# Minibinder design review: putative pre-16S rRNA nuclease

The target is a putative pre-16S rRNA nuclease from Eubacteriales.

Target sequence: MRVLGIDYGDRRIGVSVSDAFGWTASSLGFIDVKKYKNEVFDIIGQYIKEYQTETIVVGYPLNMNGTKGPRAEITDLFITQLTEKFPDIKTVKWDERLTTVAAGRIMRDLNISSRRKGVKDEIAAVLILQSYLDSIIIKEEKNNGE

Starting binder sequence: MRERLEKIERKLKKERKKNNGPRGAYLKAKALLELGIEPPDEALLDAMERFLDSGGKDLEADDALAEAFEKYPKKVRREIRRFLRRQ

All structures and changes in binding described here come from computation, not from experiment.

## Helix 2 and the periphery

Round 1 makes two edits to the starting binder, R16->Q in helix 1 and R23->P in helix 2. R16 only grazes target R108, D109 and L110, while R23 forms a salt bridge with target D109 and hydrogen bonds to Q130 and the A25 backbone. The variant is a poorer predicted binder and is set aside. It has no reliable pose. Proline may disturb helix 2 as well as remove those polar contacts, but the two edits cannot be judged separately.

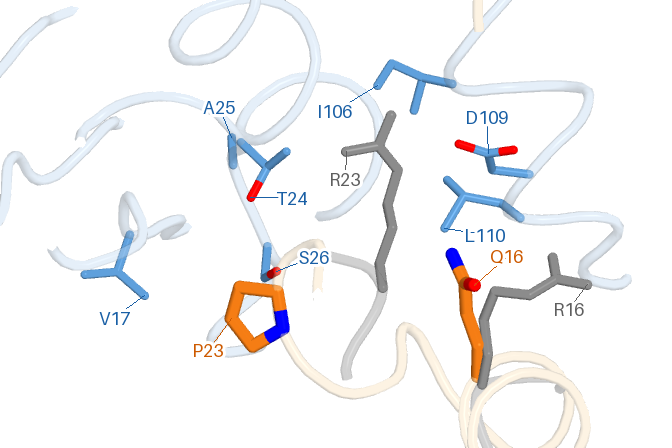
R23->P and R16->Q laid onto the earlier pose, with old side chains gray, new ones orange and target residues, including A25 and D109, blue. Only one of the repeated predictions is pictured each time, with dashes for its possible hydrogen bonds; some don't hold up in repeat predictions, and the text doesn't count them.

Round 2 pairs P40->I, in a binder loop, with D53->A in helix 3. Neither original residue touches the target consistently. Predicted binding is essentially unchanged, so the starting design remains the parent sequence. The replacements also lack steady contacts, which probably explains the tolerance, although some contacts shift elsewhere.

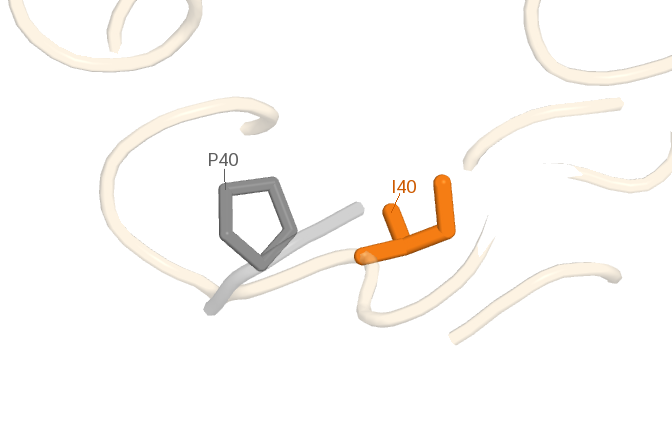
P40->I, with the old binder laid onto the new pose and no target residue near enough to draw.

## Helix 5 beside target W23 and I137

Round 3 tries R81->I in helix 5, where the arginine lies against target W23 and I137. Predicted binding is reduced, and the edit is dropped. The variant cannot be placed with confidence. With target E140 and E141 nearby, a long, positively charged side chain may suit this spot better than a purely hydrophobic one.

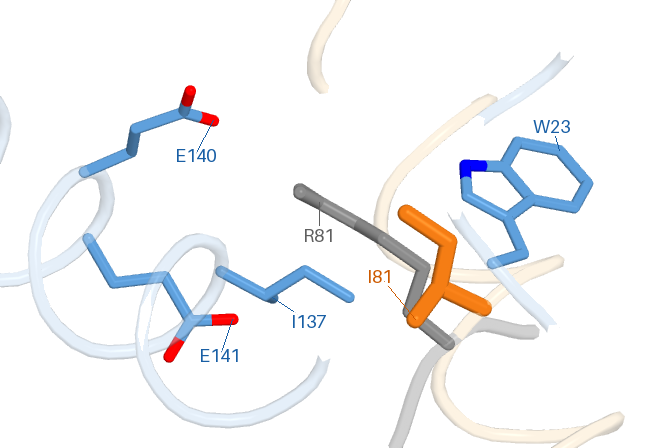
R81->I beside target W23, I137, E140 and E141.

Round 4 makes R81->V, replacing the same contact with target W23 and I137. This too gives a poorer predicted binder, so arginine stays. The pose is again uncertain, but valine shares isoleucine's likely drawbacks: less reach, no charge and a branch near the backbone that helices disfavor.

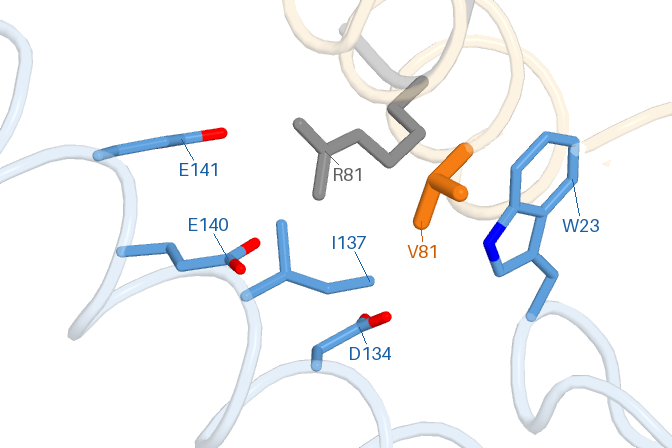
R81->V with target W23, D134, I137, E140 and E141.

## Helix 4 around target R2, A20 and Y51

Round 5 combines L59->D in helix 4 with R78->K in helix 5. L59 rests on target E50 and Y51, whereas R78 has no lasting contact. Predicted binding falls, and neither edit is kept. No dependable pose emerges. Trading leucine for a negative charge beside target E50 is a plausible cause, though this round does not isolate it.

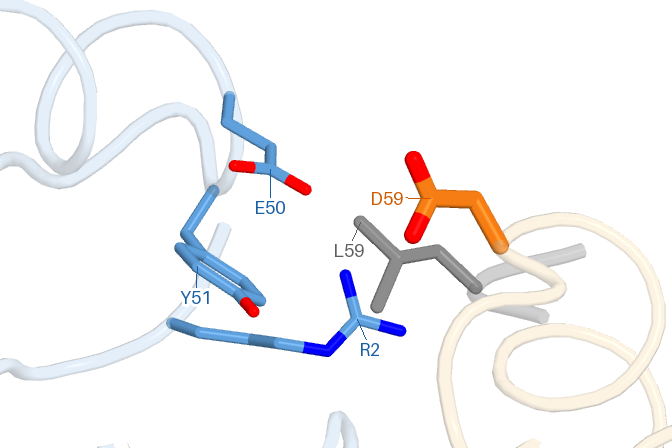
L59->D laid onto the earlier pose, near target R2, E50 and Y51.

Round 6 brings D62->E in helix 4 and L84->V in helix 5. D62 makes a salt bridge with target R2 and a hydrogen bond to the A20 backbone, and L84 leans on target W23. The result is a far better predicted binder and becomes the parent sequence.

E62 keeps both polar contacts and adds packing against target D19 and A20, despite the like charge of D19. V84 only brushes target W23 and T24. The pose shifts, bringing binder K28 onto target F21 and W23 and binder L65 onto F21, while binder R23 loses its bonds to target D109 and Q130. The longer acid, the smaller hydrophobic residue or both may let the binder settle against the aromatic pair.

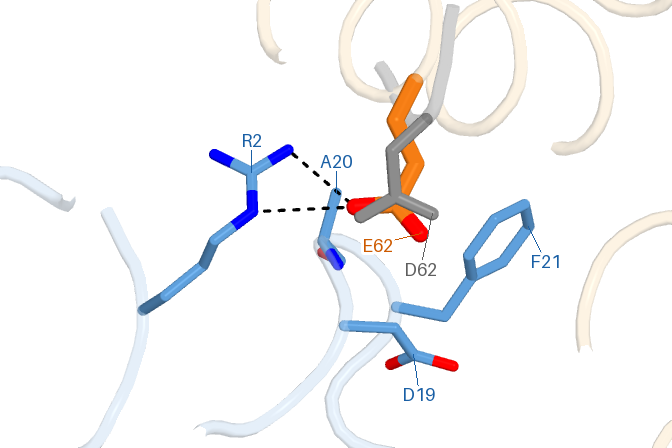
D62->E among target R2, D19, A20 and F21.

Round 7 applies L59->D alone. In the new parent sequence, L59 packs against target R2, E50 and Y51, and its backbone hydrogen bonds to R2. Predicted binding is sharply reduced, and leucine is retained. There is no trustworthy pose to inspect, but this time the loss belongs to one edit, probably through lost nonpolar packing and repulsion from target E50.

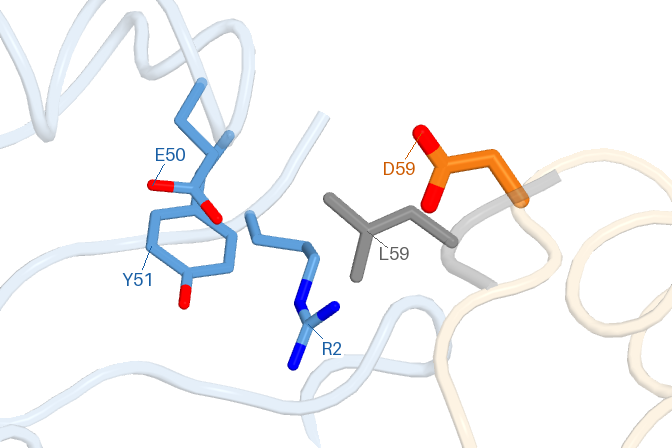
L59->D next to target R2, E50 and Y51.

Round 8 tests L59->M with E62->W. The leucine covers target R2, E50 and Y51, and the glutamate engages target R2, D19 and A20. A much poorer predicted binder results, leaving the parent sequence as it is. M59 touches only target Y51, while W62 spreads over target V17 to D19 and T24 to S26 without the glutamate's polar bonds. The pose moves, and binder K28 and L65 leave target F21. Tryptophan's bulk may force that move, although methionine could share the blame.

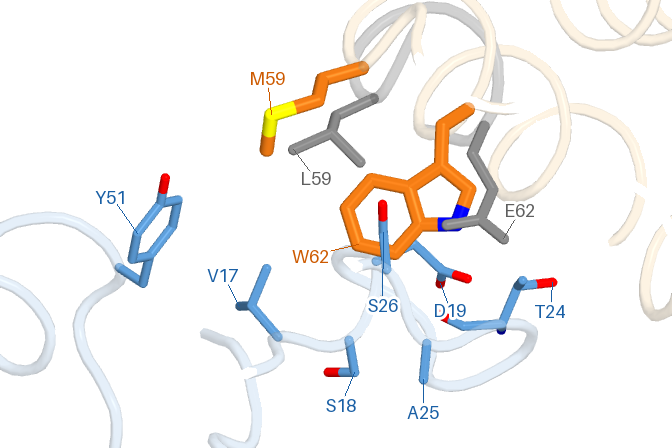
E62->W and L59->M, with the old binder laid onto the new pose, near target residues including D19, T24 and Y51.

## Target F21, W23 and the flanking contacts

Round 9 makes K28->F in helix 2. The lysine forms a salt bridge with target D19 and lies along F21 and W23. Predicted binding is improved, and the edit is carried forward. F28 gives up the salt bridge but still meets both rings, suggesting that this patch values a broad nonpolar surface over a charge pair. Elsewhere, binder R81 exchanges its packing for a salt bridge with target E140, binder R23 reaches target T24, and binder N20 bonds to the target S27 backbone.

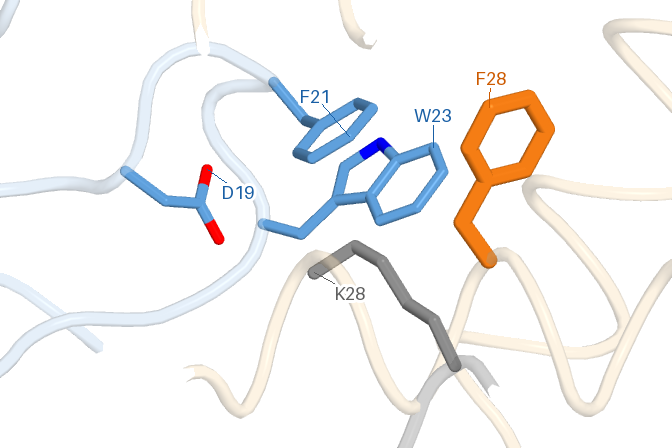
K28->F facing target D19, F21 and W23.

In round 10, R85->K alters a helix 5 residue that sits against target I138. Predicted binding stays about level, and the parent sequence keeps R85. Lysine makes the same packing contact, so either long, basic side chain appears adequate.

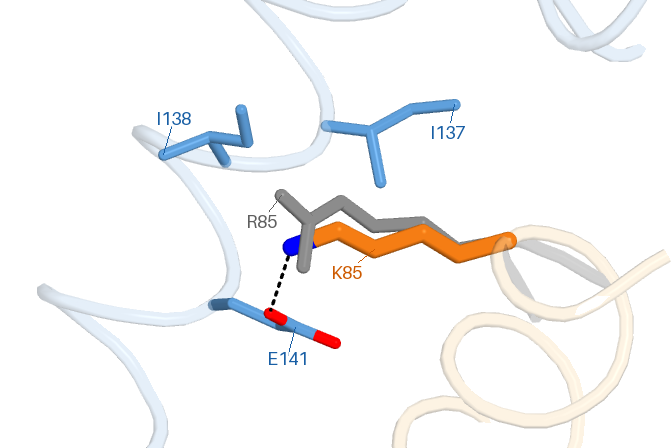
R85->K alongside target I137, I138 and E141.

Round 11 joins N20->P in helix 2 to L59->D. N20 hydrogen bonds to the backbone of target S27, and L59 still contacts target R2, E50 and Y51. The pair reduces predicted binding and is discarded. P20 merely skims target S26. D59 holds on to target R2 but loses the packing on E50 and Y51 and puts its charge close to E50. That fits the repulsion proposed earlier, though the missing N20 hydrogen bond may also count.

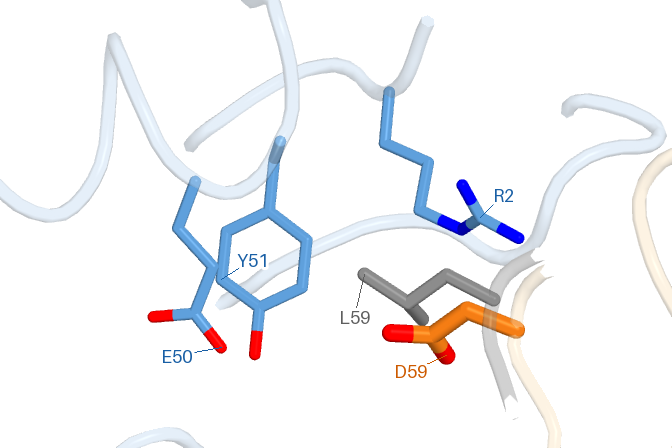
L59->D shown with target R2, E50 and Y51.

Round 12 introduces G24->R in helix 2 together with R81->V. G24 lightly touches target D19, F21, W23 and T24, while R81 pairs with target E140. Predicted binding drops steeply, and both edits are rejected. Binder R24 presses on target D19 and F21, and V81 packs against target W23 and I137 with no salt bridge. Arginine may crowd a close approach that glycine allows, and valine at 81 is already unfavorable on its own in round 4.

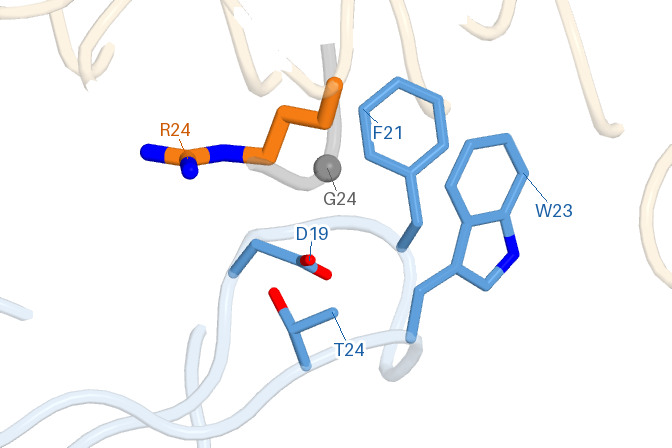
G24->R near target D19, F21, W23 and T24.

Round 13 couples R23->Y with A66->I in helix 4. Binder R23 contacts target T24, and A66 nestles against target A20 and F21. This variant is a far poorer predicted binder and goes no further. Both new residues keep the same partners, so the local contacts do not explain the loss, although binder R81 loses its salt bridge to target E140. Isoleucine may be too large for the alanine's space, or the arginine's charge may matter.

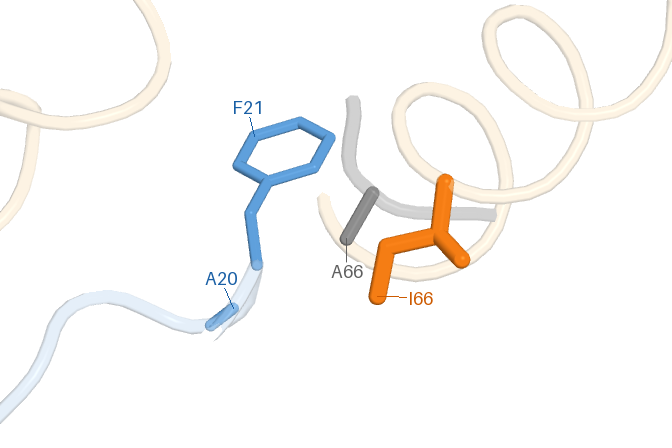
A66->I against target A20 and F21.

Round 14 makes P22->L in helix 2 and F69->Y in helix 4. P22 has no regular target contact, and F69 packs against target F21 and W23. Predicted binding improves, and both edits enter the parent sequence. L22 likewise has no steady partner, Y69 meets the same two rings, and binder N20 loses its hydrogen bond to target S27, so the contacts offer no clear explanation. Replacing proline might stabilize helix 2, or tyrosine might better suit a partly exposed site.

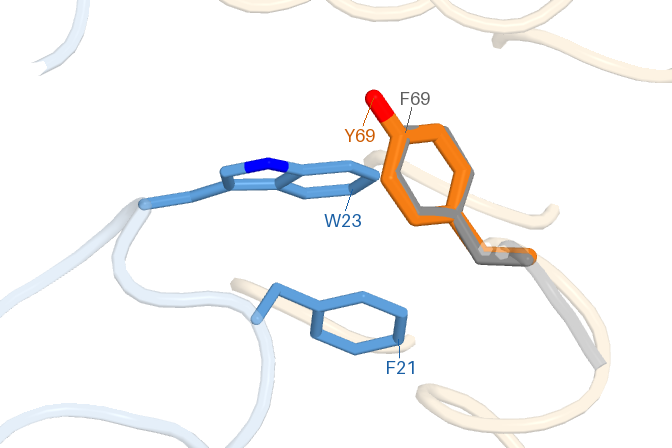
F69->Y beside target F21 and W23.

## Helices 2 and 4 across target S26 and R2

Round 15 tries G21->L in helix 2 with L59->W. Binder G21 just reaches target S26, and L59 occupies its site on target R2, E50 and Y51. Predicted binding is greatly reduced, so the parent sequence stands. W59 preserves the leucine's contacts, and binder L21 lightly touches target V17 and S26. No lost contact accounts for the result; added bulk at either position may strain the fit.

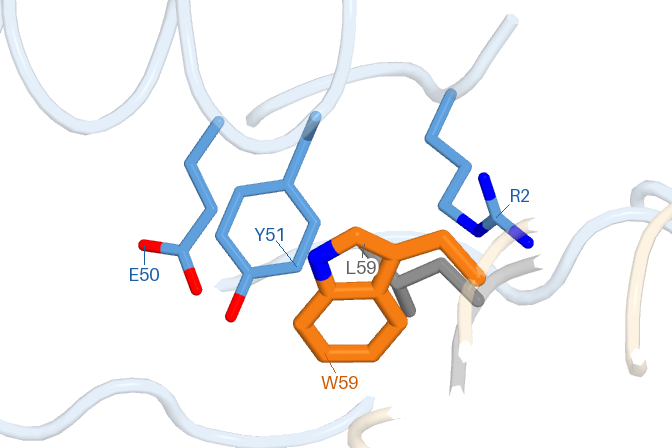
L59->W with target R2, E50 and Y51.

Round 16 combines R23->P and E62->N. Binder R23 lies on target T24, while E62 forms its salt bridge with target R2 and contacts D19 and A20. The variant is a much poorer predicted binder and is not adopted. P23 still touches target T24. N62 keeps the contacts with target A20 but leaves D19 and offers R2 only a hydrogen bond. Binder L59 and R85 also lose their packing on target E50 and I138, respectively. The lost charge pair and a proline within the helix are both plausible causes.

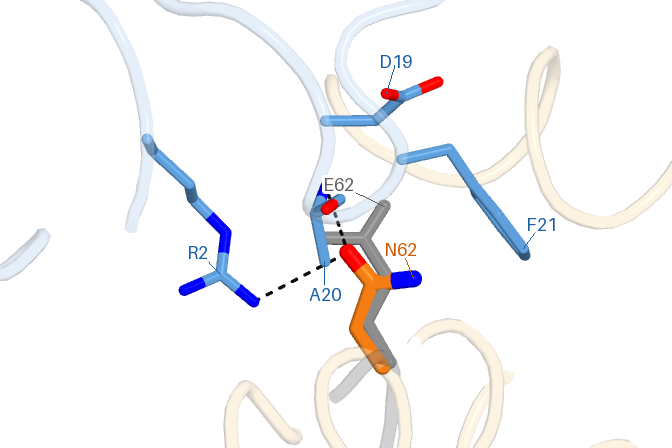
E62->N among target R2, D19, A20 and F21.

## The interface as a whole

The best design in the series is the round 14 variant, which carries P22->L, K28->F, D62->E, F69->Y and L84->V. It is a far better predicted binder than the starting design, and its interface is modelled with confidence.

Final binder sequence: MRERLEKIERKLKKERKKNNGLRGAYLFAKALLELGIEPPDEALLDAMERFLDSGGKDLEAEDALAEAYEKYPKKVRREIRRFVRRQ

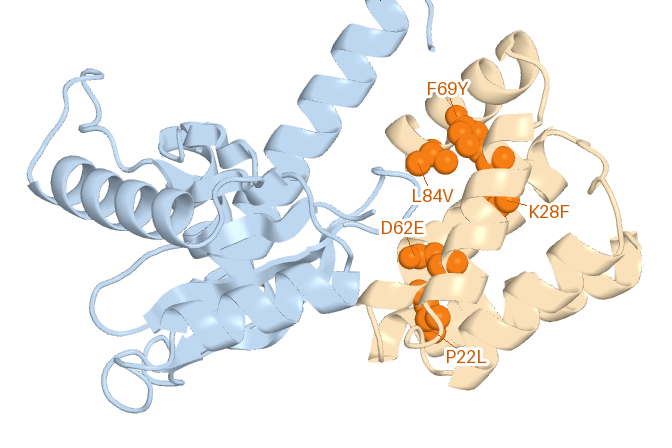
The final complex, with the target pale blue, the binder pale orange and side chains that differ from the start as orange spheres.

The predictions favor a binder that surrounds target F21 and W23 with aromatic and aliphatic side chains. Binder F28 and Y69 meet both rings, L65 and A66 cover target F21, and I80 and V84 cover target W23. Of the retained edits, only K28->F is shown to improve predicted binding by itself.

Around target R2, the favored arrangement has glutamate at binder position 62 and aspartate at 63 forming salt bridges, with leucine at 59 packing against target R2, E50 and Y51. On helix 5, it has long basic residues: arginine at 81 for target E140, and arginine or lysine at 85 beside target I138 and E141.

The clearest things to avoid are aspartate at binder position 59 and isoleucine or valine at 81. With less certainty, because the edits come in pairs, the predictions also favor keeping positions 21, 24 and 66 small, retaining arginine at 23 over proline or tyrosine, and avoiding tryptophan or asparagine at 62.